Swapping side chains on a minibinder for an esterase

A histidine at the tip of a strand is the landmark of this site on an esterase, the target of a 92-residue minibinder. All structures and binding outcomes here are computed predictions, and none comes from an assay.

Target sequence: MAFIEEELKPEIESELPIDSGRRTLFGHSLGGLFALHVLFTRPAAFRTYIAGSPSIHWNERPLREAERQFVSRLERETLNIDLLLAAGELEKSHPSRINANARELAERLSPLAGCGLHVEFKEFEGEGHVSVLPALISRAVRFASRR

Starting binder: SRYRLFVVFPPDVSPELVRRIADALREELGMRAYEERLPGFIVLPVVPPDGEIDERLLDRFNEVVSDVMVEDGLEDEYGPDATVVAMLYPRR

Modelled complex:
Amino acid sequence: MAFIEEELKPEIESELPIDSGRRTLFGHSLGGLFALHVLFTRPAAFRTYIAGSPSIHWNERPLREAERQFVSRLERETLNIDLLLAAGELEKSHPSRINANARELAERLSPLAGCGLHVEFKEFEGEGHVSVLPALISRAVRFASRR
Amino acid sequence: SRYRLFVVFPPDVSPELVRRIADALREELGMRAYEERLPGFIVLPVVPPDGEIDERLLDRFNEVVSDVMVEDGLEDEYGPDATVVAMLYPRR
Repeated sequence: MAFIEEELKPEIESELPIDSGRRTLFGHSLGGLFALHVLFTRPAAFRTYIAGSPSIHWNERPLREAERQFVSRLERETLNIDLLLAAGELEKSHPSRINANARELAERLSPLAGCGLHVEFKEFEGEGHVSVLPALISRAVRFASRR
Repeated sequence: SRYRLFVVFPPDVSPELVRRIADALREELGMRAYEERLPGFIVLPVVPPDGEIDERLLDRFNEVVSDVMVEDGLEDEYGPDATVVAMLYPRR
């Protein structure tokens, strides 16, 4: 499915001088799931992906399949990608497993450091699903500004 | 530099919620918004008036969207809800 790349990436790149080597995609909650979907299906579209409190439980099986294809691709070709997975600490009491799913994903992807994928997981102490956003945005900006 | 901000919704979102968020973004931040439907998502891309995106604009964008969501009670239960997504395209 190429509609996301057709709608988002080409229109921007065709009209303005953009540093395409430094693009960042940031999403929270359902937007975090969206960012992971883009990473796994179009990994070269952005240099940095930030998925805050990602709603992995909402679309778990299709995301896992996309993850497998992404891992296979990354092992065959080197990319330079930064991924931040994050959640508020207080979300861990919710049955949707947002924190656990994000942490487990970071753990599954961590062996790919030799293939050009840098993964971090951050849990924000004392924050809930919505209250995490100010801290998450501040961290996202700093994470996207790294080398 | 041109940047893109958008809100992502589940495919069964109320059209009224989408309109209220679009209206709030236009009124509070001067942003133009339009709706696109994608498999598994409804996306509301927004165009900021001058194209410059920084931490402050992201905070304001998130605050405006979150205020509408709180009014509807849609942030609780951690179910499918509207959320902020940003693409950041730093200048050369």

Each variant is compared with the parent sequence, the best design so far. The binder's last strand pairs with the target strand running through Thr24, Phe26 and His28. Swaps are always in the binder, and the residues they contact are the target's.

1. Problem: How do E36H, M87I and L88F rate? On binder strands, Glu36 sits near like-charged target Glu7, Met87 touches Leu25 and Phe46, and Leu88 pairs with Thr24. Solution: Neutral for binding, most likely. The charge conflict disappears, Ile87 keeps both partners and Phe88 adds target Val141 and Ala144, without a net predicted gain. The parent sequence stays.

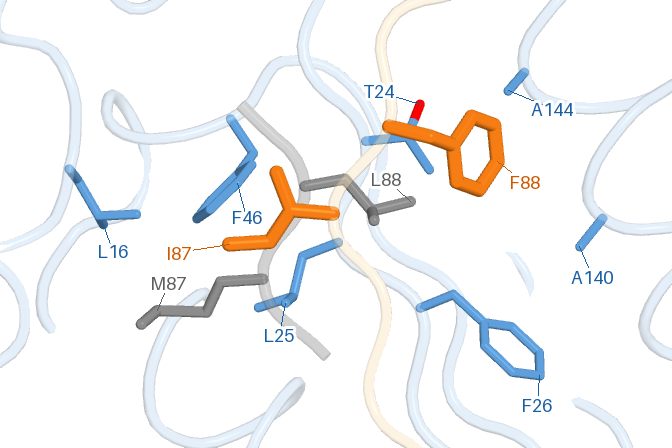
L88F and M87I near target Thr24, Leu25 and Phe46, with old side chains gray, new ones orange and target residues blue. These views use one predicted model apiece and draw its polar contacts as dashes; the text follows the consensus of the predictions, so the two can differ.

2. Problem: Do V8Y, E75D and R92K enhance binding? Binder Val8, on the first strand, meets target Leu30 and Phe34, Glu75 grazes Val130, and terminal Arg92 contacts Ile18 and Asp19. Solution: No, predicted binding is diminished. No reliable pose emerges, though tyrosine may be too bulky for the valine's niche.

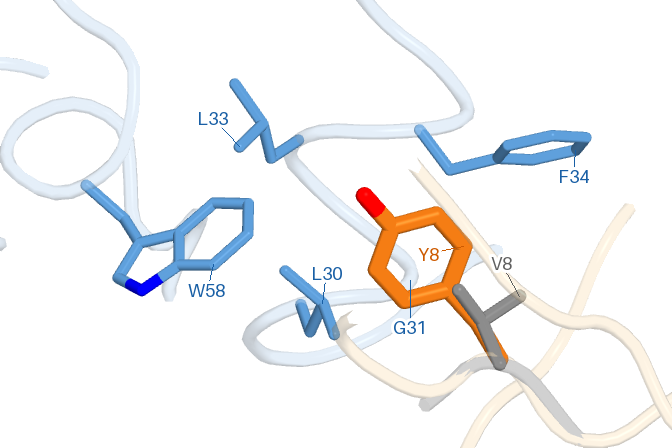
V8Y laid onto the earlier pose, near target Leu30 and Phe34.

3. Problem: What happens to affinity with R4Q, P10A and P90H? Binder Arg4, on the first strand, touches target Ile12, loop Pro10 meets Leu30 and Trp58, and loop Pro90 meets Arg22. Solution: Predicted affinity falls. The binder cannot be placed with confidence, perhaps because losing prolines loosens its loops.

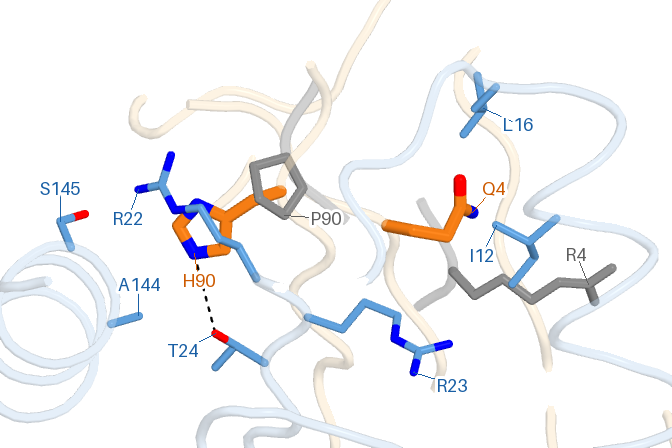
P90H and R4Q near target Arg22 and Ile12.

4. Problem: Are R2H, V8T and E55M enhancing, neutral or detrimental? Binder Arg2 touches target Leu16, Val8 meets Leu30 and Phe34, and helical Glu55 meets Ser138 and Val141. Solution: Neutral, as modelled. His2 keeps Leu16, polar Thr8 loses Phe34, and Met55 lies against Ile137 and Val141. Gains and losses may cancel, and nothing carries forward.

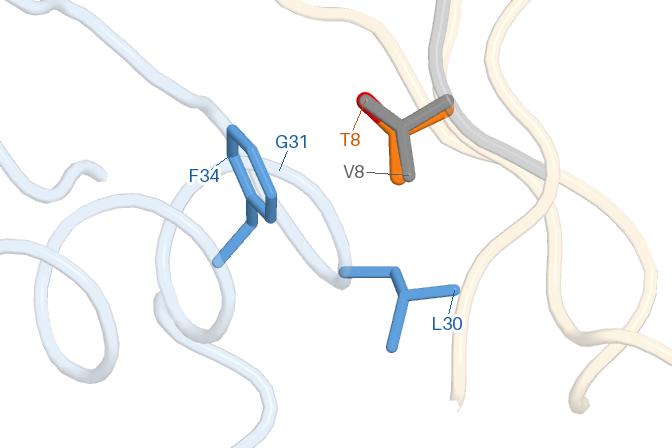
V8T near target Leu30, Gly31 and Phe34.

5. Problem: How do E36Y, P39K and A86L rate? Binder Glu36 neighbors target Glu7, loop Pro39 has no lasting partner, and Ala86 pairs backbones with Phe26. Solution: Harmful to binding, most likely. The prediction settles on no convincing complex, leaving the cause open.

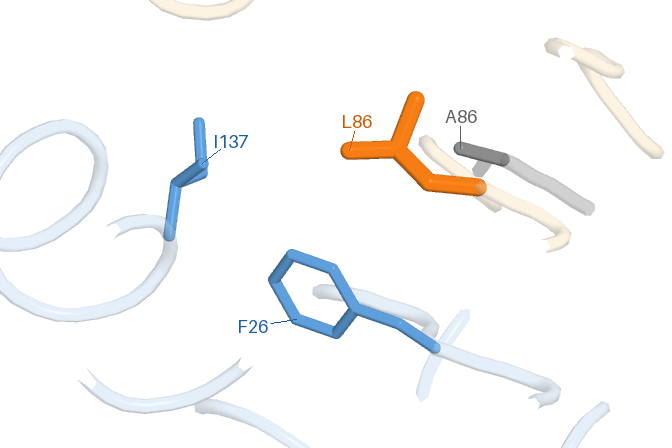
A86L near target Phe26 and Ile137.

6. Problem: Do D59P, A86I and M87A enhance binding? Helical binder Asp59 brushes target Ile137, Ala86 pairs with Phe26, and Met87 touches Leu25 and Phe46. Solution: Yes, predicted binding is enhanced, and this becomes the parent sequence. Ile86 adds side-chain contact with Phe26, Ala87 meets Leu8 and Phe46, and Pro59 still only brushes Ile137. Isoleucine suits strands and may tighten the pairing, though no swap is tested alone.

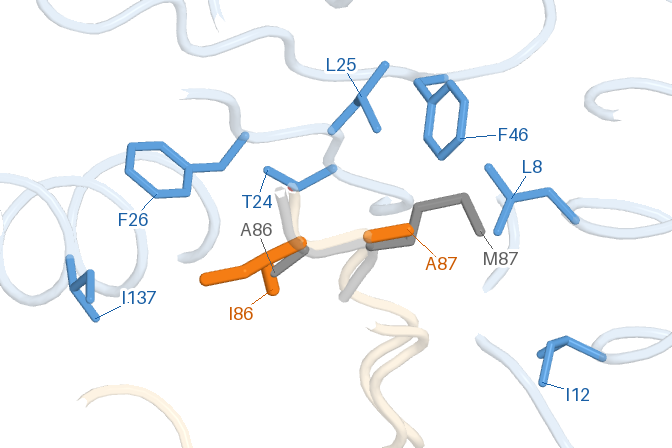
M87A and A86I near target Leu8, Phe26 and Phe46.

7. Problem: What happens to affinity with P48S, E75I and T83G? Binder loop Pro48 and helical Glu75 lack steady partners, while Thr83, on the last strand, hydrogen-bonds to the backbone of target His28 and Gly31. Solution: Predicted affinity rises sharply, and all three swaps carry forward. Ser48 stays clear, Ile75 reaches Val130 and Gly83 only skims the target. A new hydrophobic contact and less crowding near His28 could both contribute.

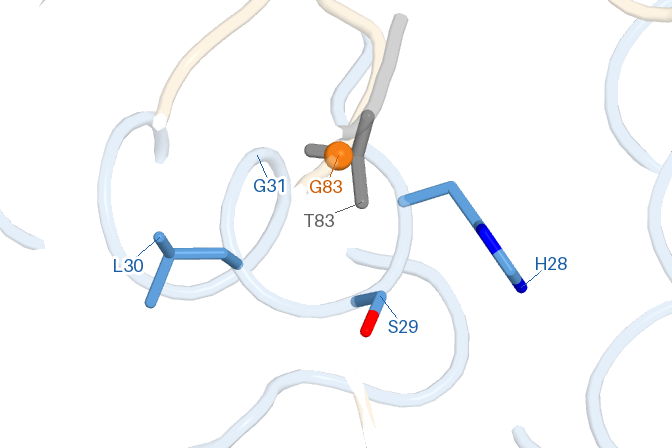
T83G beside target His28, Ser29, Leu30 and Gly31.

8. Problem: Are R2K, N62F and L88I enhancing, neutral or detrimental? Binder Arg2 now touches target Ile18, helical Asn62 meets Leu133 and Ile137, and Leu88 meets Thr24, Val141 and Ala144. Solution: Neutral in the prediction, so the parent sequence stays. Lys2 only grazes Leu16, Phe62 adds Phe26, and Ile88 trades Val141 for Ala140, perhaps an even exchange overall.

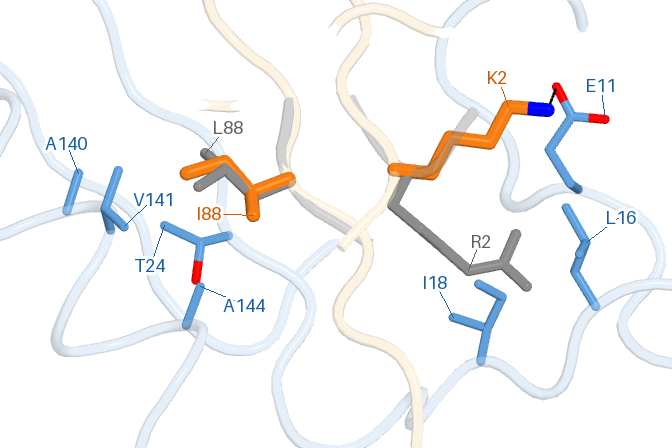
L88I and R2K near target Thr24, Ala140 and Leu16.

9. Problem: How do R4K, E77I and P80V rate? Binder Arg4 now forms salt bridges with target Glu7 and Glu11, while in a loop Glu77 skims His129 and Pro80 skims the area around Trp58. Solution: Neutral for binding, most likely, and none is kept. Lys4 loses the bridges but hydrogen-bonds to the backbone of Glu7 and Lys9. Ile77 has no partner, and Val80 rests against Trp58, possibly compensating.

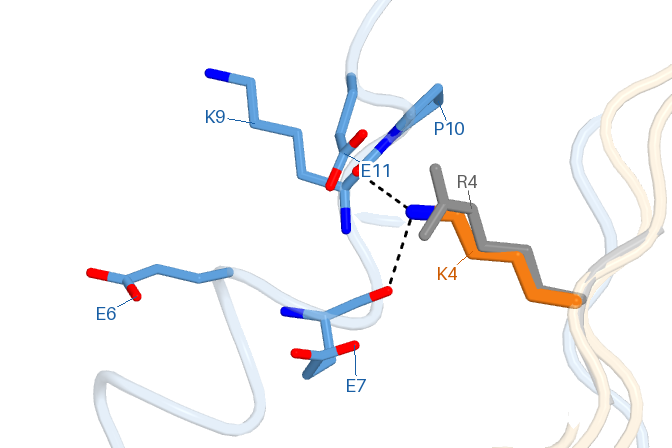
R4K near target Glu7, Lys9 and Glu11.

10. Problem: Do R2K, R4M and Y89V enhance binding? Binder Arg2 touches target Ile18 and Arg4 bridges to Glu7 and Glu11. Tyr89, ending the last strand, hydrogen-bonds to Leu8's backbone amid Pro10, Ile18, Arg23 and Phe46. Solution: No, predicted binding is greatly diminished. Lys2 moves to Leu16, Met4 cannot form salt bridges, and Val89 reaches only Ile12. Losing both polar anchors probably contributes.

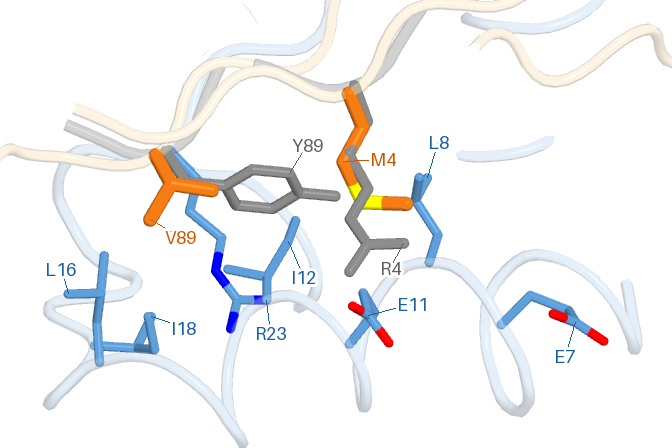
Y89V and R4M near target Glu7, Leu8 and Ile12.

11. Problem: What happens to affinity with R4P, N62R and Y89F? Binder Arg4 holds the target glutamates, Asn62 touches Leu133 and Ile137, and Tyr89 bonds to Leu8. Solution: Predicted affinity falls steeply, and the pose shifts. Pro4 forms no salt bridges, Arg62 loses Ile137, and Phe89 keeps Ile18 and Arg23 but lacks the hydrogen-bonding hydroxyl. Proline may also distort the first strand.

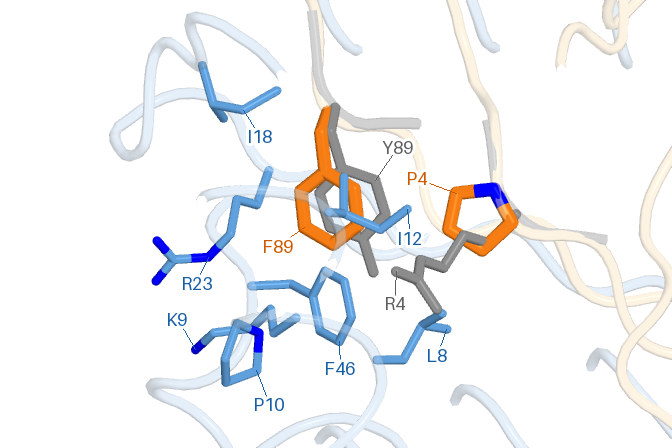
Y89F and R4P near target Leu8, Ile12 and Ile18.

12. Problem: Are R4K, F6Y and A87S enhancing, neutral or detrimental? Binder Arg4 holds target Glu7 and Glu11, its strand neighbor Phe6 meets Phe3, Glu7 and Leu8, and Ala87 touches Phe46. Solution: Strongly detrimental, as modelled. Lys4 bridges only to Glu11, Tyr6 keeps only Phe3, and Ser87 merely grazes Phe46 and its surroundings. Since variant 9 tolerates R4K, suspicion falls on the new hydroxyls in hydrophobic places.

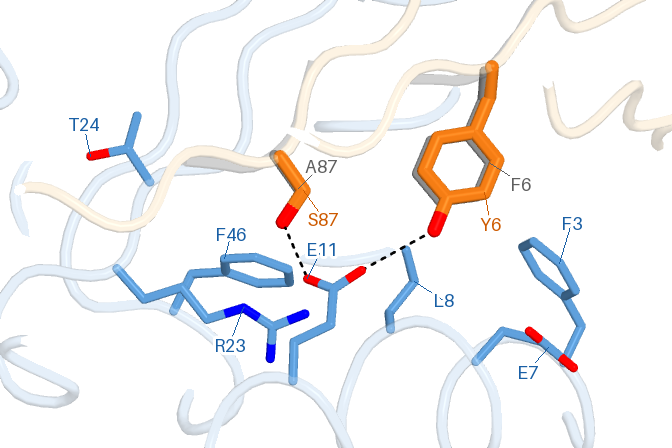
F6Y and A87S near target Phe3, Leu8 and Phe46.

13. Problem: How do R4Q, N62F and R92V rate? Binder Arg4 bridges to the target glutamates, Asn62 meets Leu133 and Ile137, and Arg92 touches Asp19. Solution: Harmful to binding, most likely. Phe62 again adds Phe26 and Val92 keeps Asp19, but uncharged Gln4 has no steady partner, a plausible source of the loss.

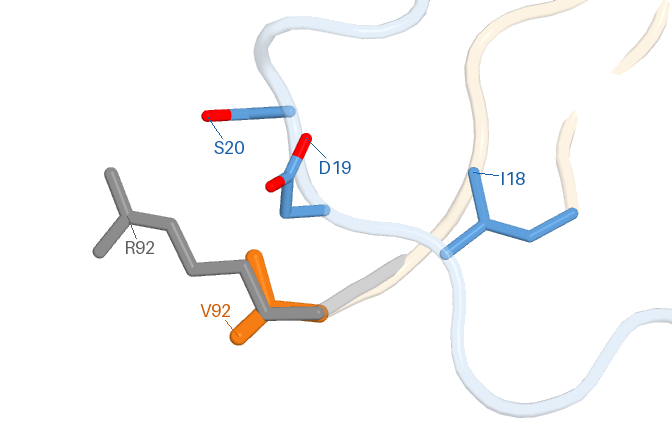
R92V near target Ile18 and Asp19, with the old binder laid onto the new pose.

14. Problem: Do F41L, A82L and Y89K enhance binding? Binder Phe41, on a strand, covers target Leu30, Leu33, Phe34 and His37, loop Ala82 skims Ser29 and Leu30, and Tyr89 sits between Leu8 and Phe46. Solution: No, predicted binding is greatly diminished, with no trustworthy pose. Removing two well-connected aromatic rings may be too much.

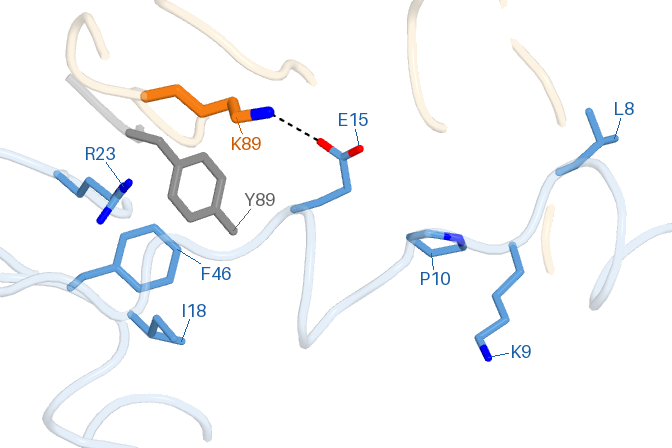
Y89K near target Leu8, Arg23 and Phe46.

15. Problem: What happens to affinity with E77K, V84I and A87I? Binder Glu77 skims target His129, Val84 pairs backbones with His28, and Ala87 touches Phe46. Solution: Predicted affinity falls. Lys77 brushes His94, Ile84 adds Phe26 and Ile87 keeps Phe46, but binder Phe6 and Ile86 lose contacts. Extra bulk at 87 may disturb this pose, although variant 1 accommodates isoleucine there.

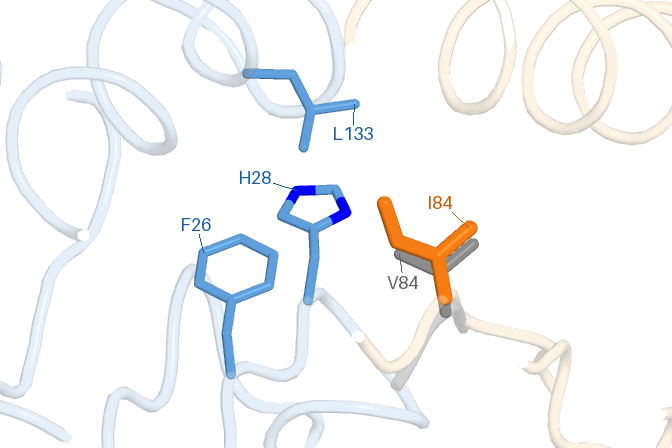
V84I near target Phe26, His28 and Leu133.

16. Problem: Are F6I, L88E and R92W enhancing, neutral or detrimental? Binder Phe6 meets target Phe3, Glu7 and Leu8, Leu88 meets Thr24, Val141 and Ala144, and Arg92 touches Asp19. Solution: Detrimental in the prediction. Ile6 loses Glu7, Trp92 moves to Pro17, and Glu88 keeps only its backbone bond. A charge probably suits that hydrophobic patch poorly.

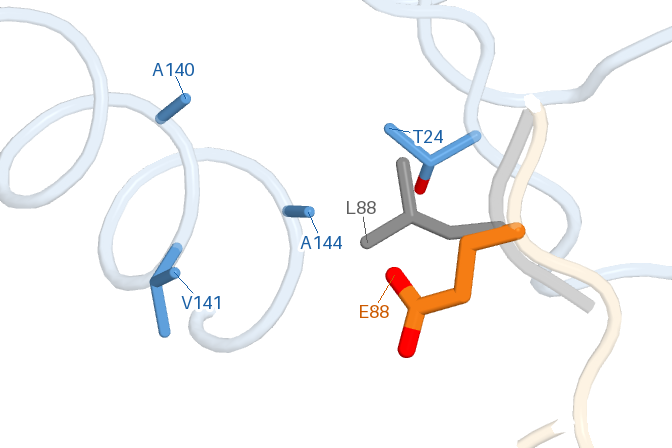
L88E near target Thr24, Val141 and Ala144.

17. Problem: How do Y78E, V84I and L88M rate? Binder loop Tyr78 contacts target His94, Val84 pairs with His28, and Leu88 meets Thr24, Val141 and Ala144. Solution: Beneficial to binding, most likely, making this the parent sequence. Glu78 only skims His94 and Pro95, Ile84 adds Phe26 and Leu133, and Met88 adds Ala140. Fuller hydrophobic packing may explain it, though V84I also appears in the losing variant 15.

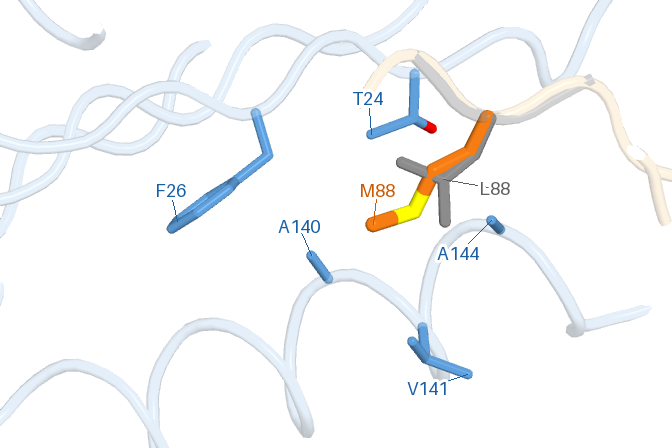
L88M near target Thr24, Ala140, Val141 and Ala144.

18. Problem: Do A33V, P59R and E78P enhance binding? Binder strand Ala33 and helical Pro59 lack steady partners, and Glu78 skims target His94 and Pro95. Solution: No, predicted binding is essentially unaltered. Val33 and Arg59 stay clear, while Pro78 meets His94, Ser96 and Ile98. Binder Ile86 loses target Ile137, perhaps offsetting that.

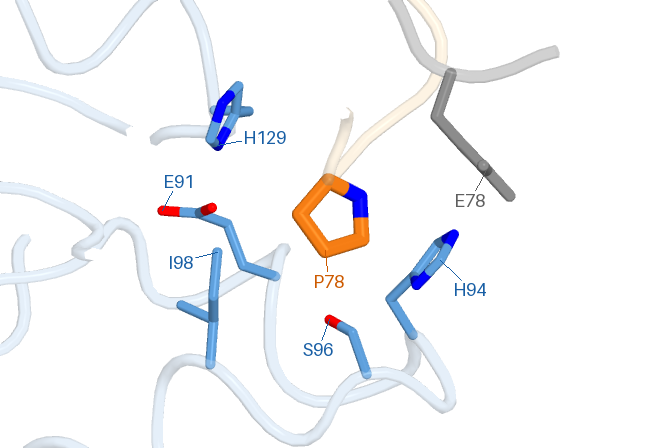
E78P near target His94, Ser96 and Ile98, with the old binder laid onto the new pose.

The best design is variant 17, with a confidently modelled interface and far better predicted binding than the start. It carries P48S, D59P, E75I, Y78E, T83G, V84I, A86I, M87A and L88M.

Final binder: SRYRLFVVFPPDVSPELVRRIADALREELGMRAYEERLPGFIVLPVVSPDGEIDERLLPRFNEVVSDVMVEDGLIDEEGPDAGIVIAMYPRR

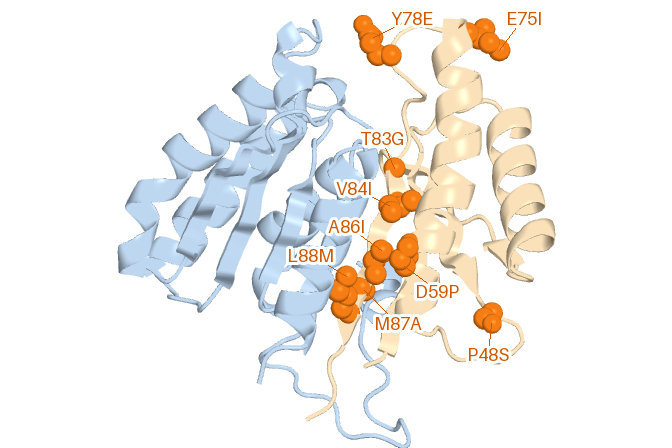
The final complex, with the target pale blue, the binder pale orange and side chains that differ from the start as orange spheres.

What does this target want? The predictions favor a binder strand paired with target Thr24, Phe26 and His28, with hydrophobic side chains at binder positions 84, 86 and 88 reaching the helix from Leu133 to Ala144. The best combination has isoleucine, isoleucine and methionine there, with small residues at 83 and 87 and isoleucine at 75.

Around that strand, they favor keeping binder Tyr89 for its ring and hydroxyl, a positive charge at 4 near target Glu7, Phe6 against target Phe3 and Leu8, and Val8 and Phe41 against target Leu30 and Phe34. They disfavor replacing Tyr89, removing the charge at 4, adding bulk at 8, hydroxyls at 6 and 87, and a charge at 88. Every swap comes with companions, so each of these preferences is an inference.